Designing a small helical binder for a cupin domain protein

The target is a cupin domain-containing protein, or possibly one domain of it, from an Actinomycetes bacterium. The binding site combines aromatic and aliphatic side chains, many on strands, with charged and polar ones. No binding was measured: all structures and effects described here come from a model that predicts structure.

Target sequence: MAAEALTAHAADPRHPVARPRQGEPGGVGDRADRRGVRRRQPPVTSGFHTIAPVPFTLRNLKADLEDVGSRFDGAPDLEFHLATQELELEQSGLSHQWVPPGYRFPYGHTHKTQEEVYVVVRGSGRMKLDDEIVELKEWDAVRVPPGTWRGYEAGPDGLEIIVIGAPNLGEAPREDVEGERDWWAD

Starting binder, 69 residues: NDEERVLKKVELILELMAKNPGYNLKDERKELEEKLKAFEENPDEETKEELEDFVMAMLFMFSTQPNRN

Backbone model:
């Protein structure tokens, strides 16, 4: 009883808790807080420029990014969020996908020089890596080295993944990628 | 229909290219435009697949490869 009240002393329960909410009614020019956009404030003061940037970008991968998955045939429930550009990542890449139950992503692909890591954050599925099929379960992580072809398919409860790209040390990003329709065919 | 879905993917790639003006994607944009024109002028399975394959490779590129500017 008293310990519970003492735990509450850490935060005023009626006060806004540390929720990830933006959009506080502020003065004009507070759009950066609402969107998690980088705070670039190069206010010019007499004699020199004062810069107070907040050198980070914050995005909720589902709420703040466009789901481009609806552009795929036969899977209106597929979710695909492209975080690399929206986070302005310079040394890595990041994307999110929700693959609906039983759906096989219709392309396989490979990177000639880029390493990727796939992390299962919800559900289960299978991944085909070159000629080997492996089972995936929640919180599995798969390192996919350069040159390995990959495709993936959701299990009965769906498959939710985060895909992380290493720095691309090759000459051109487009030439690093090769894809093939229906690469994982039965 | 299939044509609408293909064009939605093309639109996405054009949007991503526009958001990344620091990249030198001139050759890729030219190739996309040539494949789109080929599909619009002769919409058959071969022109559709050539366009879609290019679009998907670009999507994979944009999804996990870092910005270089």
């Amino acid at each position: 009883m008293a310990a519970e009240a003492l735990t509450a002393h850490a935060a005023d329960p009626r006060h806004p808790v540390a929720r990830p909410r933006q959009g506080e009614p502020g003065g004009v020019g507070d759009r950066a807080d609402r969107r998690g956009v980088r705070r670039r404030q190069p206010p010019v003061t007499s004699g020199f420029h004062t810069i107070a940037p907040v050198p980070f970008t914050l995005r909720n991968l589902k709420a703040d990014l466009e789901d481009v998955g609806s552009r795929f045939d036969g899977a209106p429930d597929l979710e695909f969020h492209l975080a690399t550009q929206e986070l302005e990542l310079e040394q890595s890449g990041l994307s999110h996908q929700w693959v609906p139950p039983g759906y096989r992503f219709p392309y396989g692909h490979t990177h000639k020089t880029q390493e990727e890591v796939y992390v299962v954050v919800r559900g289960s599925g299978r991944m085909k890596l070159d000629d080997e099929i492996v089972e995936l379960k929640e919180w599995d992580a798969v390192r996919v080295p350069p040159g390995t072809w990959r495709g993936y398919e959701a299990g009965p409860d769906g498959l939710e993944i985060i895909v992380i790209g290493a720095p691309n040390l090759g000459e051109a990003p487009r030439e690093d990628v090769e894809g093939e329709r229906d690469w994982w065919a039965d | 229909n299939d044509e609408e879905r293909v064009l939605k993917k093309v639109e996405l790639i054009l949007e991503l290219m526009a958001k990344n003006p620091g990249y030198n994607l001139k050759d890729e944009r030219k190739e996309l435009e040539e494949k789109l024109k080929a599909f619009e002028e002769n919409p058959d399975e071969e022109t559709k697949e050539e366009l879609e394959d290019f679009v998907m490779a670009m999507l994979f590129m944009f999804s996990t490869q870092p910005n270089r500017n």

The binder meets the site mainly through its first helix, third helix and tail. Each round mutates the best design so far, the incumbent, and is judged against it.

Round 1, K9->A/L16->D, gives a much poorer predicted binder. Binder K9 only grazes target R71 and F72, whereas alanine packs against R71. Binder L16 rests on target L82, which aspartate hardly reaches. Putting a charge beside that leucine is a plausible cost, though neither mutation is isolated.

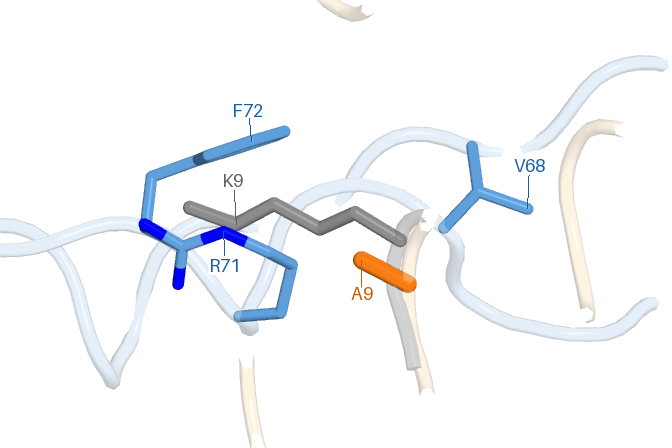
K9->A near target V68, R71 and F72, with the old side chain gray, the new one orange and target residues blue. Here and below, any dashes link polar atoms that lie close in one sampled model; the text follows the consensus of the predictions, so the two can differ.

In round 2, R5->K/A57->Y/F62->L is predicted to destabilize the complex greatly. Lysine loses the salt bridge from binder R5 to target D73. Tyrosine packs against target R174 and V177, which alanine only brushed, and leucine keeps the backbone hydrogen bond to target Q85. Binder S63 and T64 both lose packing, so the added bulk may unsettle the helix end.

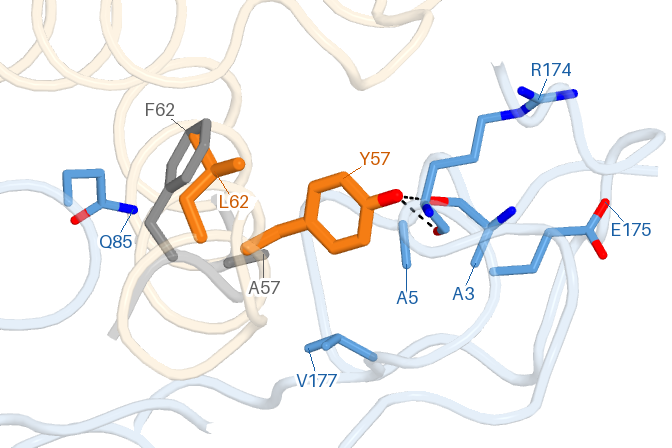
A57->Y/F62->L with target Q85, R174 and V177.

With L16->K/F62->D/T64->A, round 3 is far less likely to bind, by the model. The binder shifts, and position 16 trades target L82 for V68. Aspartate loses the bond to target Q85, while alanine lacks the hydroxyl with which binder T64 bonds to target E116. Any of these could contribute.

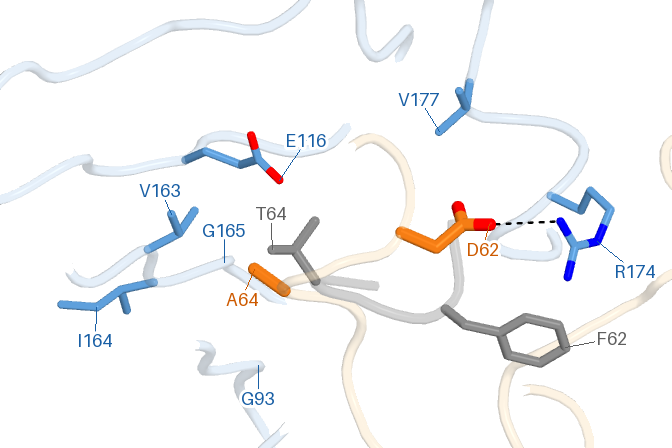
T64->A/F62->D with target E116, V163, I164 and V177.

Round 4 makes E11->N/E28->Y/E52->K, and the result is a far poorer predicted binder. The pose moves, position 11 loses its faint touch on target R71, and position 28 leaves target R174. Lysine at 52 lies against target F72 and gives up the salt bridge to target R181. Removing acids near these arginines may be unfavorable.

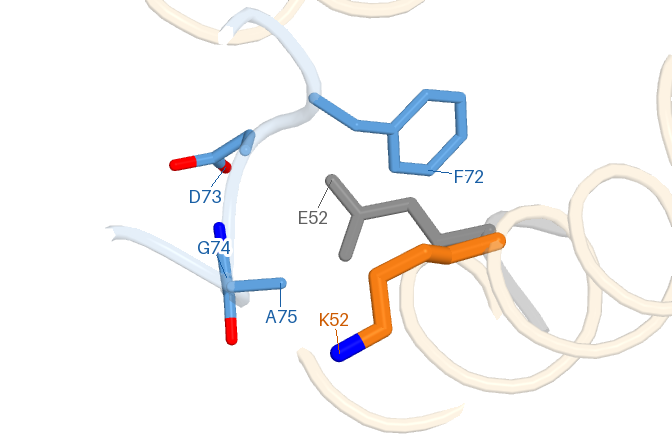
E52->K beside target F72 and D73.

For F54->Q/F62->G in round 5, predicted stability is about unchanged, and the starting design remains the incumbent. In a shifted pose, position 54 exchanges packing on target R174 for a hydrogen bond to target Y107, and glycine makes no lasting contact. Neither phenylalanine appears indispensable.

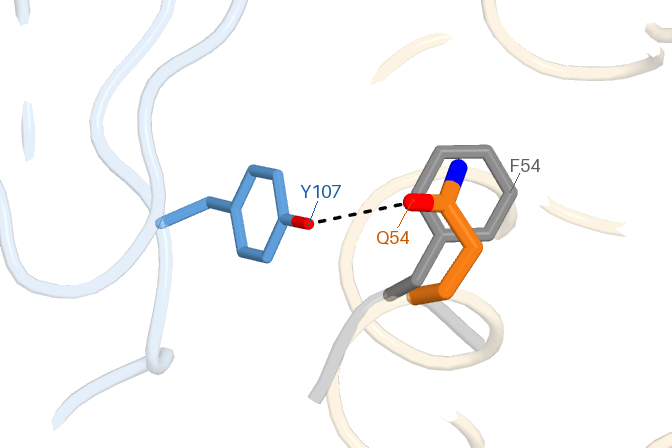
F54->Q with target Y107.

Round 6, E3->R/R68->P, yields a better predicted binder and becomes the incumbent. Position 3, in the first helix, has no steady target contact before or after, and proline gives up the tail arginine's glancing contacts around target N168 and P173. Binder Y23 gains a hydrogen bond to target Q85, while binder D53 loses one to target Y107. These contacts leave the improvement largely unexplained.

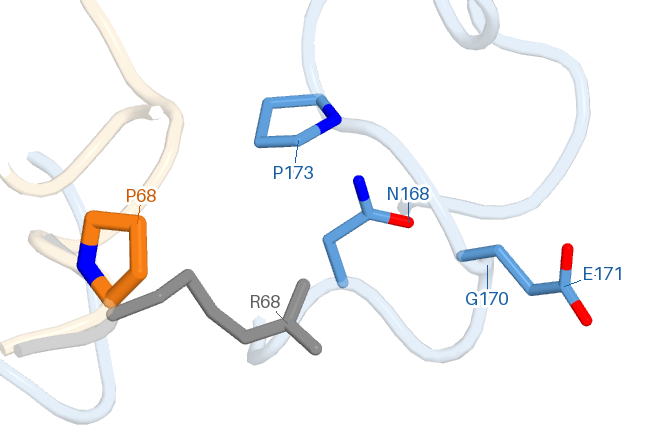
R68->P near target N168, G170, E171 and P173.

In round 7, A57->D/L59->I/S63->A is predicted to stabilize the complex, and all three mutations are carried forward. Where alanine barely reached, aspartate forms a salt bridge with target R174 and a hydrogen bond to the backbone of target G179. Isoleucine preserves packing on target F72, F80 and L82, and alanine at 63 keeps serine's contacts with target F80 and T84. The new charge pair is the likeliest explanation, although it is not tested alone.

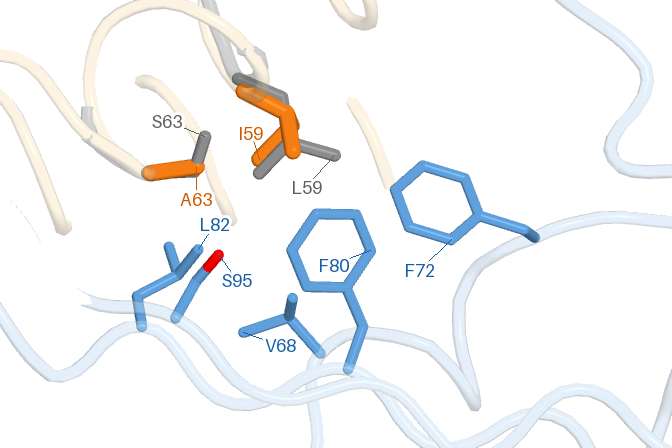
S63->A/L59->I among target F72, F80 and L82.

Round 8, K8->S/M61->V/N67->P, is about as likely to bind as the incumbent, by the model, and is not kept. Serine retains a backbone bond to target R71, while valine still packs on target P173 and V177 but loses R174. Proline, which has no amide hydrogen, loses the tail's bonds to target T84 and L89. New contacts from binder Q65 and P66 may compensate.

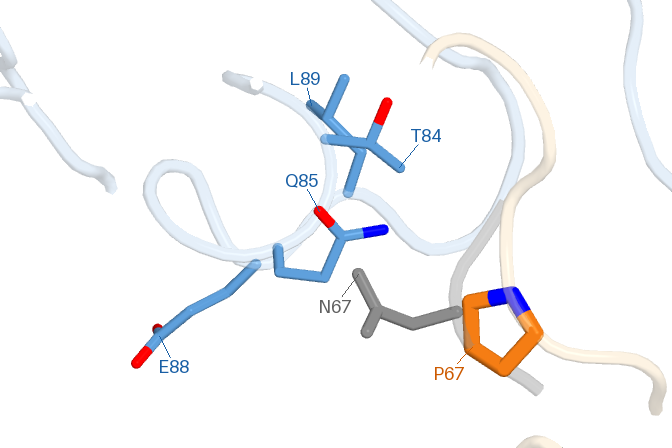
N67->P near target T84, Q85, E88 and L89.

A much poorer predicted binder comes from round 9, L12->E/F60->M/F62->V. Glutamate gains a salt bridge to target R71 but loses leucine's packing on target V68. Methionine reaches target F72 and F80 but leaves F105, and valine packs on target L82 instead of Q85. The salt bridge may not repay the loss of a leucine and two aromatic rings.

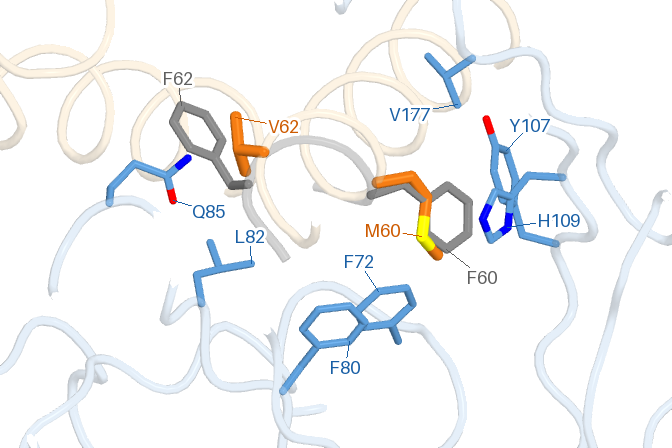
F60->M/F62->V with target F72, F80, L82, Q85, Y107 and H109.

Round 10, E28->D/M56->D/T64->V, is predicted to destabilize the complex severely. The binder shifts, and position 28 gains a salt bridge to target R174. However, binder M56 had packed among target F72, F105 and Y107, where a short, charged aspartate makes little contact. Valine, lacking a hydroxyl, loses the bonds to target Q114 and E116. Both substitutions look chemically mismatched.

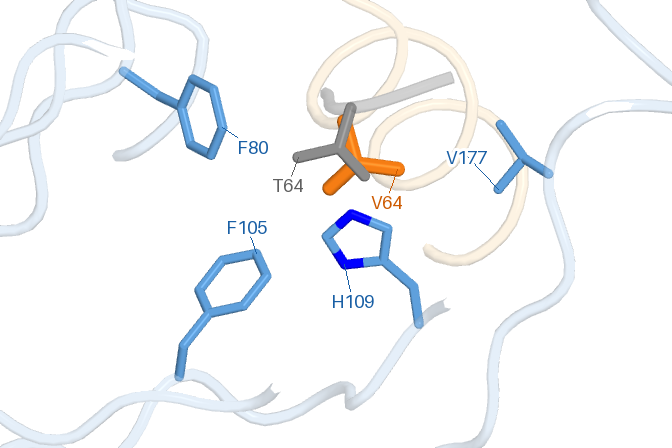
T64->V with target F80, F105, H109 and V177.

With K8->S/K9->A/G22->R, round 11 is more likely to bind, by the model, and takes over as incumbent. Serine only skims target R71, where lysine made a backbone bond. Alanine gives up a salt bridge to target D73, but its backbone bonds to that of R71. In the binder's loop, arginine adds a salt bridge to target E90 where glycine made no steady contact. That K9->A is accommodated here casts further suspicion on L16->D in round 1.

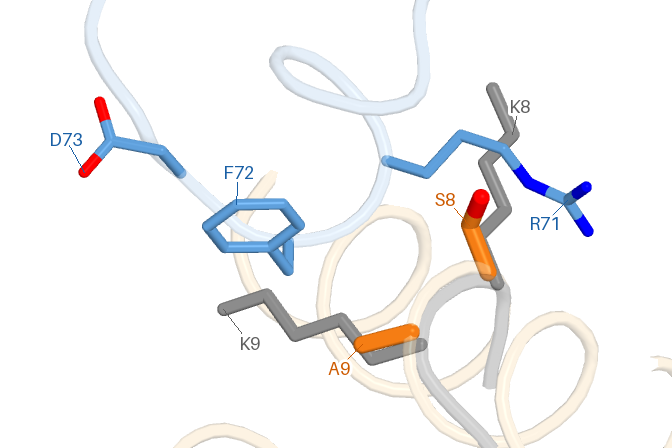
K9->A/K8->S beside target R71, F72 and D73.

Round 12, M56->Q/F60->W, leaves predicted stability much the same and is not adopted. Glutamine keeps methionine's three aromatic partners, suggesting that a long, neutral side chain can serve here. Tryptophan retains target F105 and H109, leaves Y107, and reaches F80, Y152 and V177, without a net advantage for the pair.

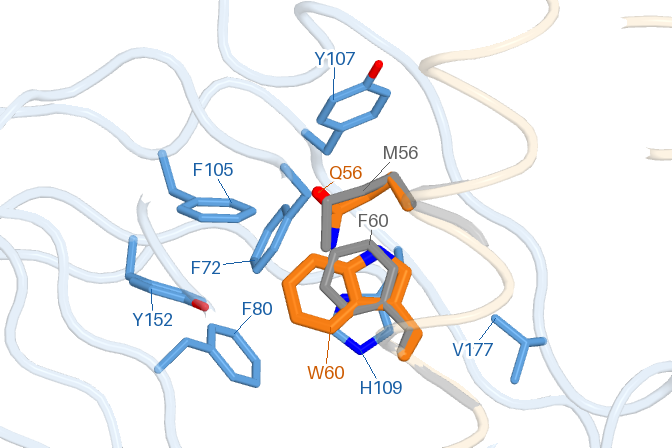
F60->W/M56->Q among target F72, F80, F105, Y107, H109 and Y152.

In round 13, L25->F/F60->L/Q65->R makes a poorer predicted binder. Position 25, in the second helix, loses a marginal contact with target R174, and leucine at 60 no longer packs on target F105. Arginine replaces glutamine's hydrogen bonds to target Q114, N168 and D176 with bonding to the E171 backbone. Losing either the ring or the amide could account for the decline.

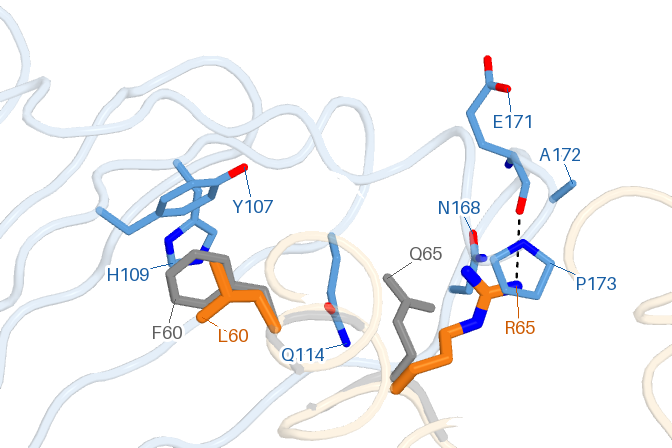
Q65->R/F60->L with target Y107, H109, Q114, N168 and E171.

By the model, round 14, L12->V/Y23->M/E52->Y, is less likely to bind. Valine keeps leucine's partners, but methionine loses the hydrogen bond to target Q85 and the packing on target P173. Tyrosine at 52 packs on target Y107 and R181, while both binder 52 and D53 lose their salt bridges to R181. Packing seems a poor substitute for these charge pairs.

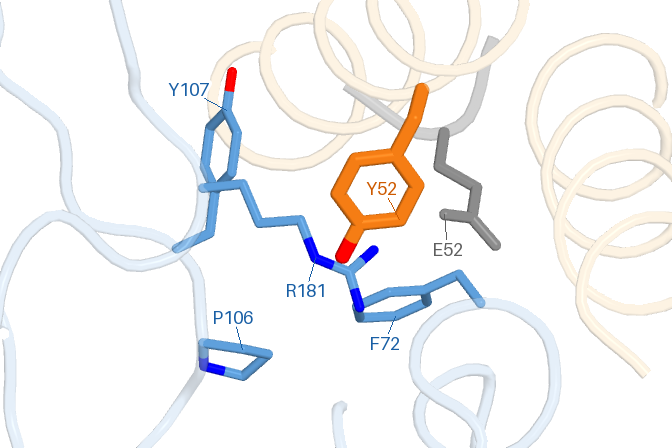
E52->Y with target F72, Y107 and R181.

Round 15, L12->F/M56->W, is predicted to destabilize the complex. Both residues keep their partners and add more: phenylalanine reaches target E66 and L82, and tryptophan target L78 and F80. Yet binder E15 loses its salt bridge to target R71, so the larger rings may disturb the fit nearby.

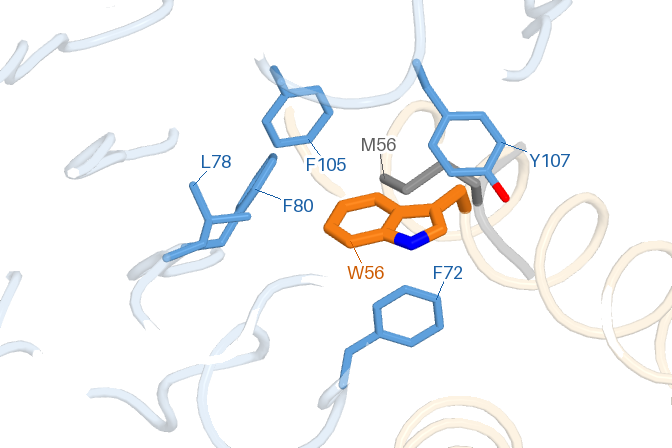
M56->W among target F72, L78, F80, F105 and Y107.

Round 16, E11->I/L12->K, produces a far poorer predicted binder. Isoleucine loses glutamate's light touch on target R71. Lysine pairs with target E66 but stops packing on R71, and binder A9 and E15 also lose their bonds to that arginine. Like-charge repulsion from R71 may contribute.

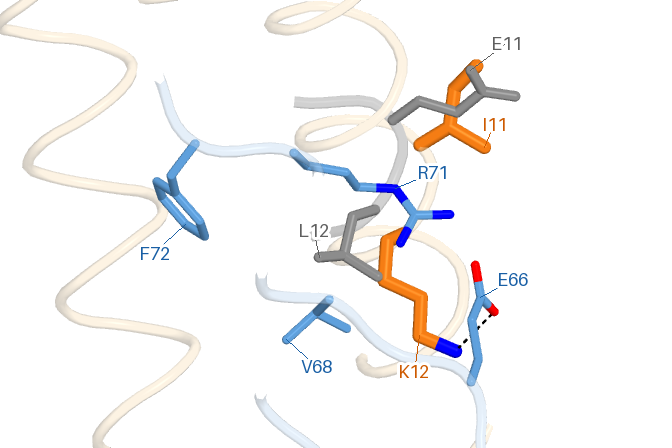
L12->K/E11->I near target E66, V68, R71 and F72.

The best design overall is that of round 11, which accumulates E3->R/K8->S/K9->A/G22->R/A57->D/L59->I/S63->A/R68->P. It is a far better predicted binder than the start, with a confidently modelled interface.

Final sequence: NDRERVLSAVELILELMAKNPRYNLKDERKELEEKLKAFEENPDEETKEELEDFVMDMIFMFATQPNPN

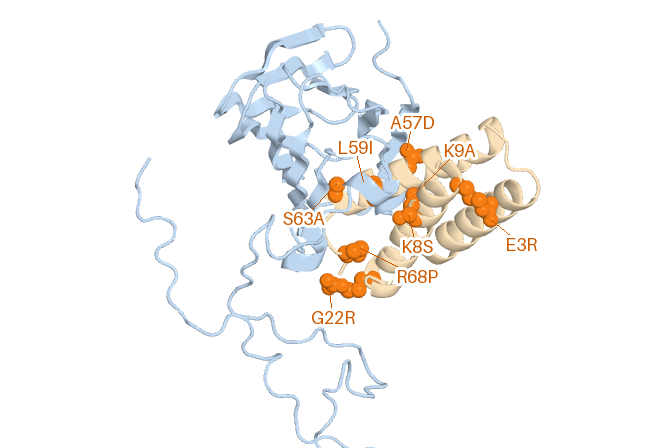
The final complex, with the target pale blue, the binder pale orange and side chains that differ from the start as orange spheres.

The predictions favor a third helix that covers target F72, F80, F105 and Y107 with a long, neutral residue at binder position 56, a branched aliphatic one at 59 and an aromatic one at 60. On the first helix, they favor leucines at 12 and 16 against target V68, R71 and L82. Around this core, the favored design places acids at binder 52 and 53 for target R181 and at 57 for target R174, with arginine at 22 facing target E90. Binder T64 and Q65 supply hydrogen bonds to target Q114, E116, N168 and D176.

The predictions argue against charges at binder 12, 16 or 56, against enlarging 12 and 56 together, and against removing the hydroxyl at 64 or the acid at 52. Because mutations always came in groups, these preferences remain inferences.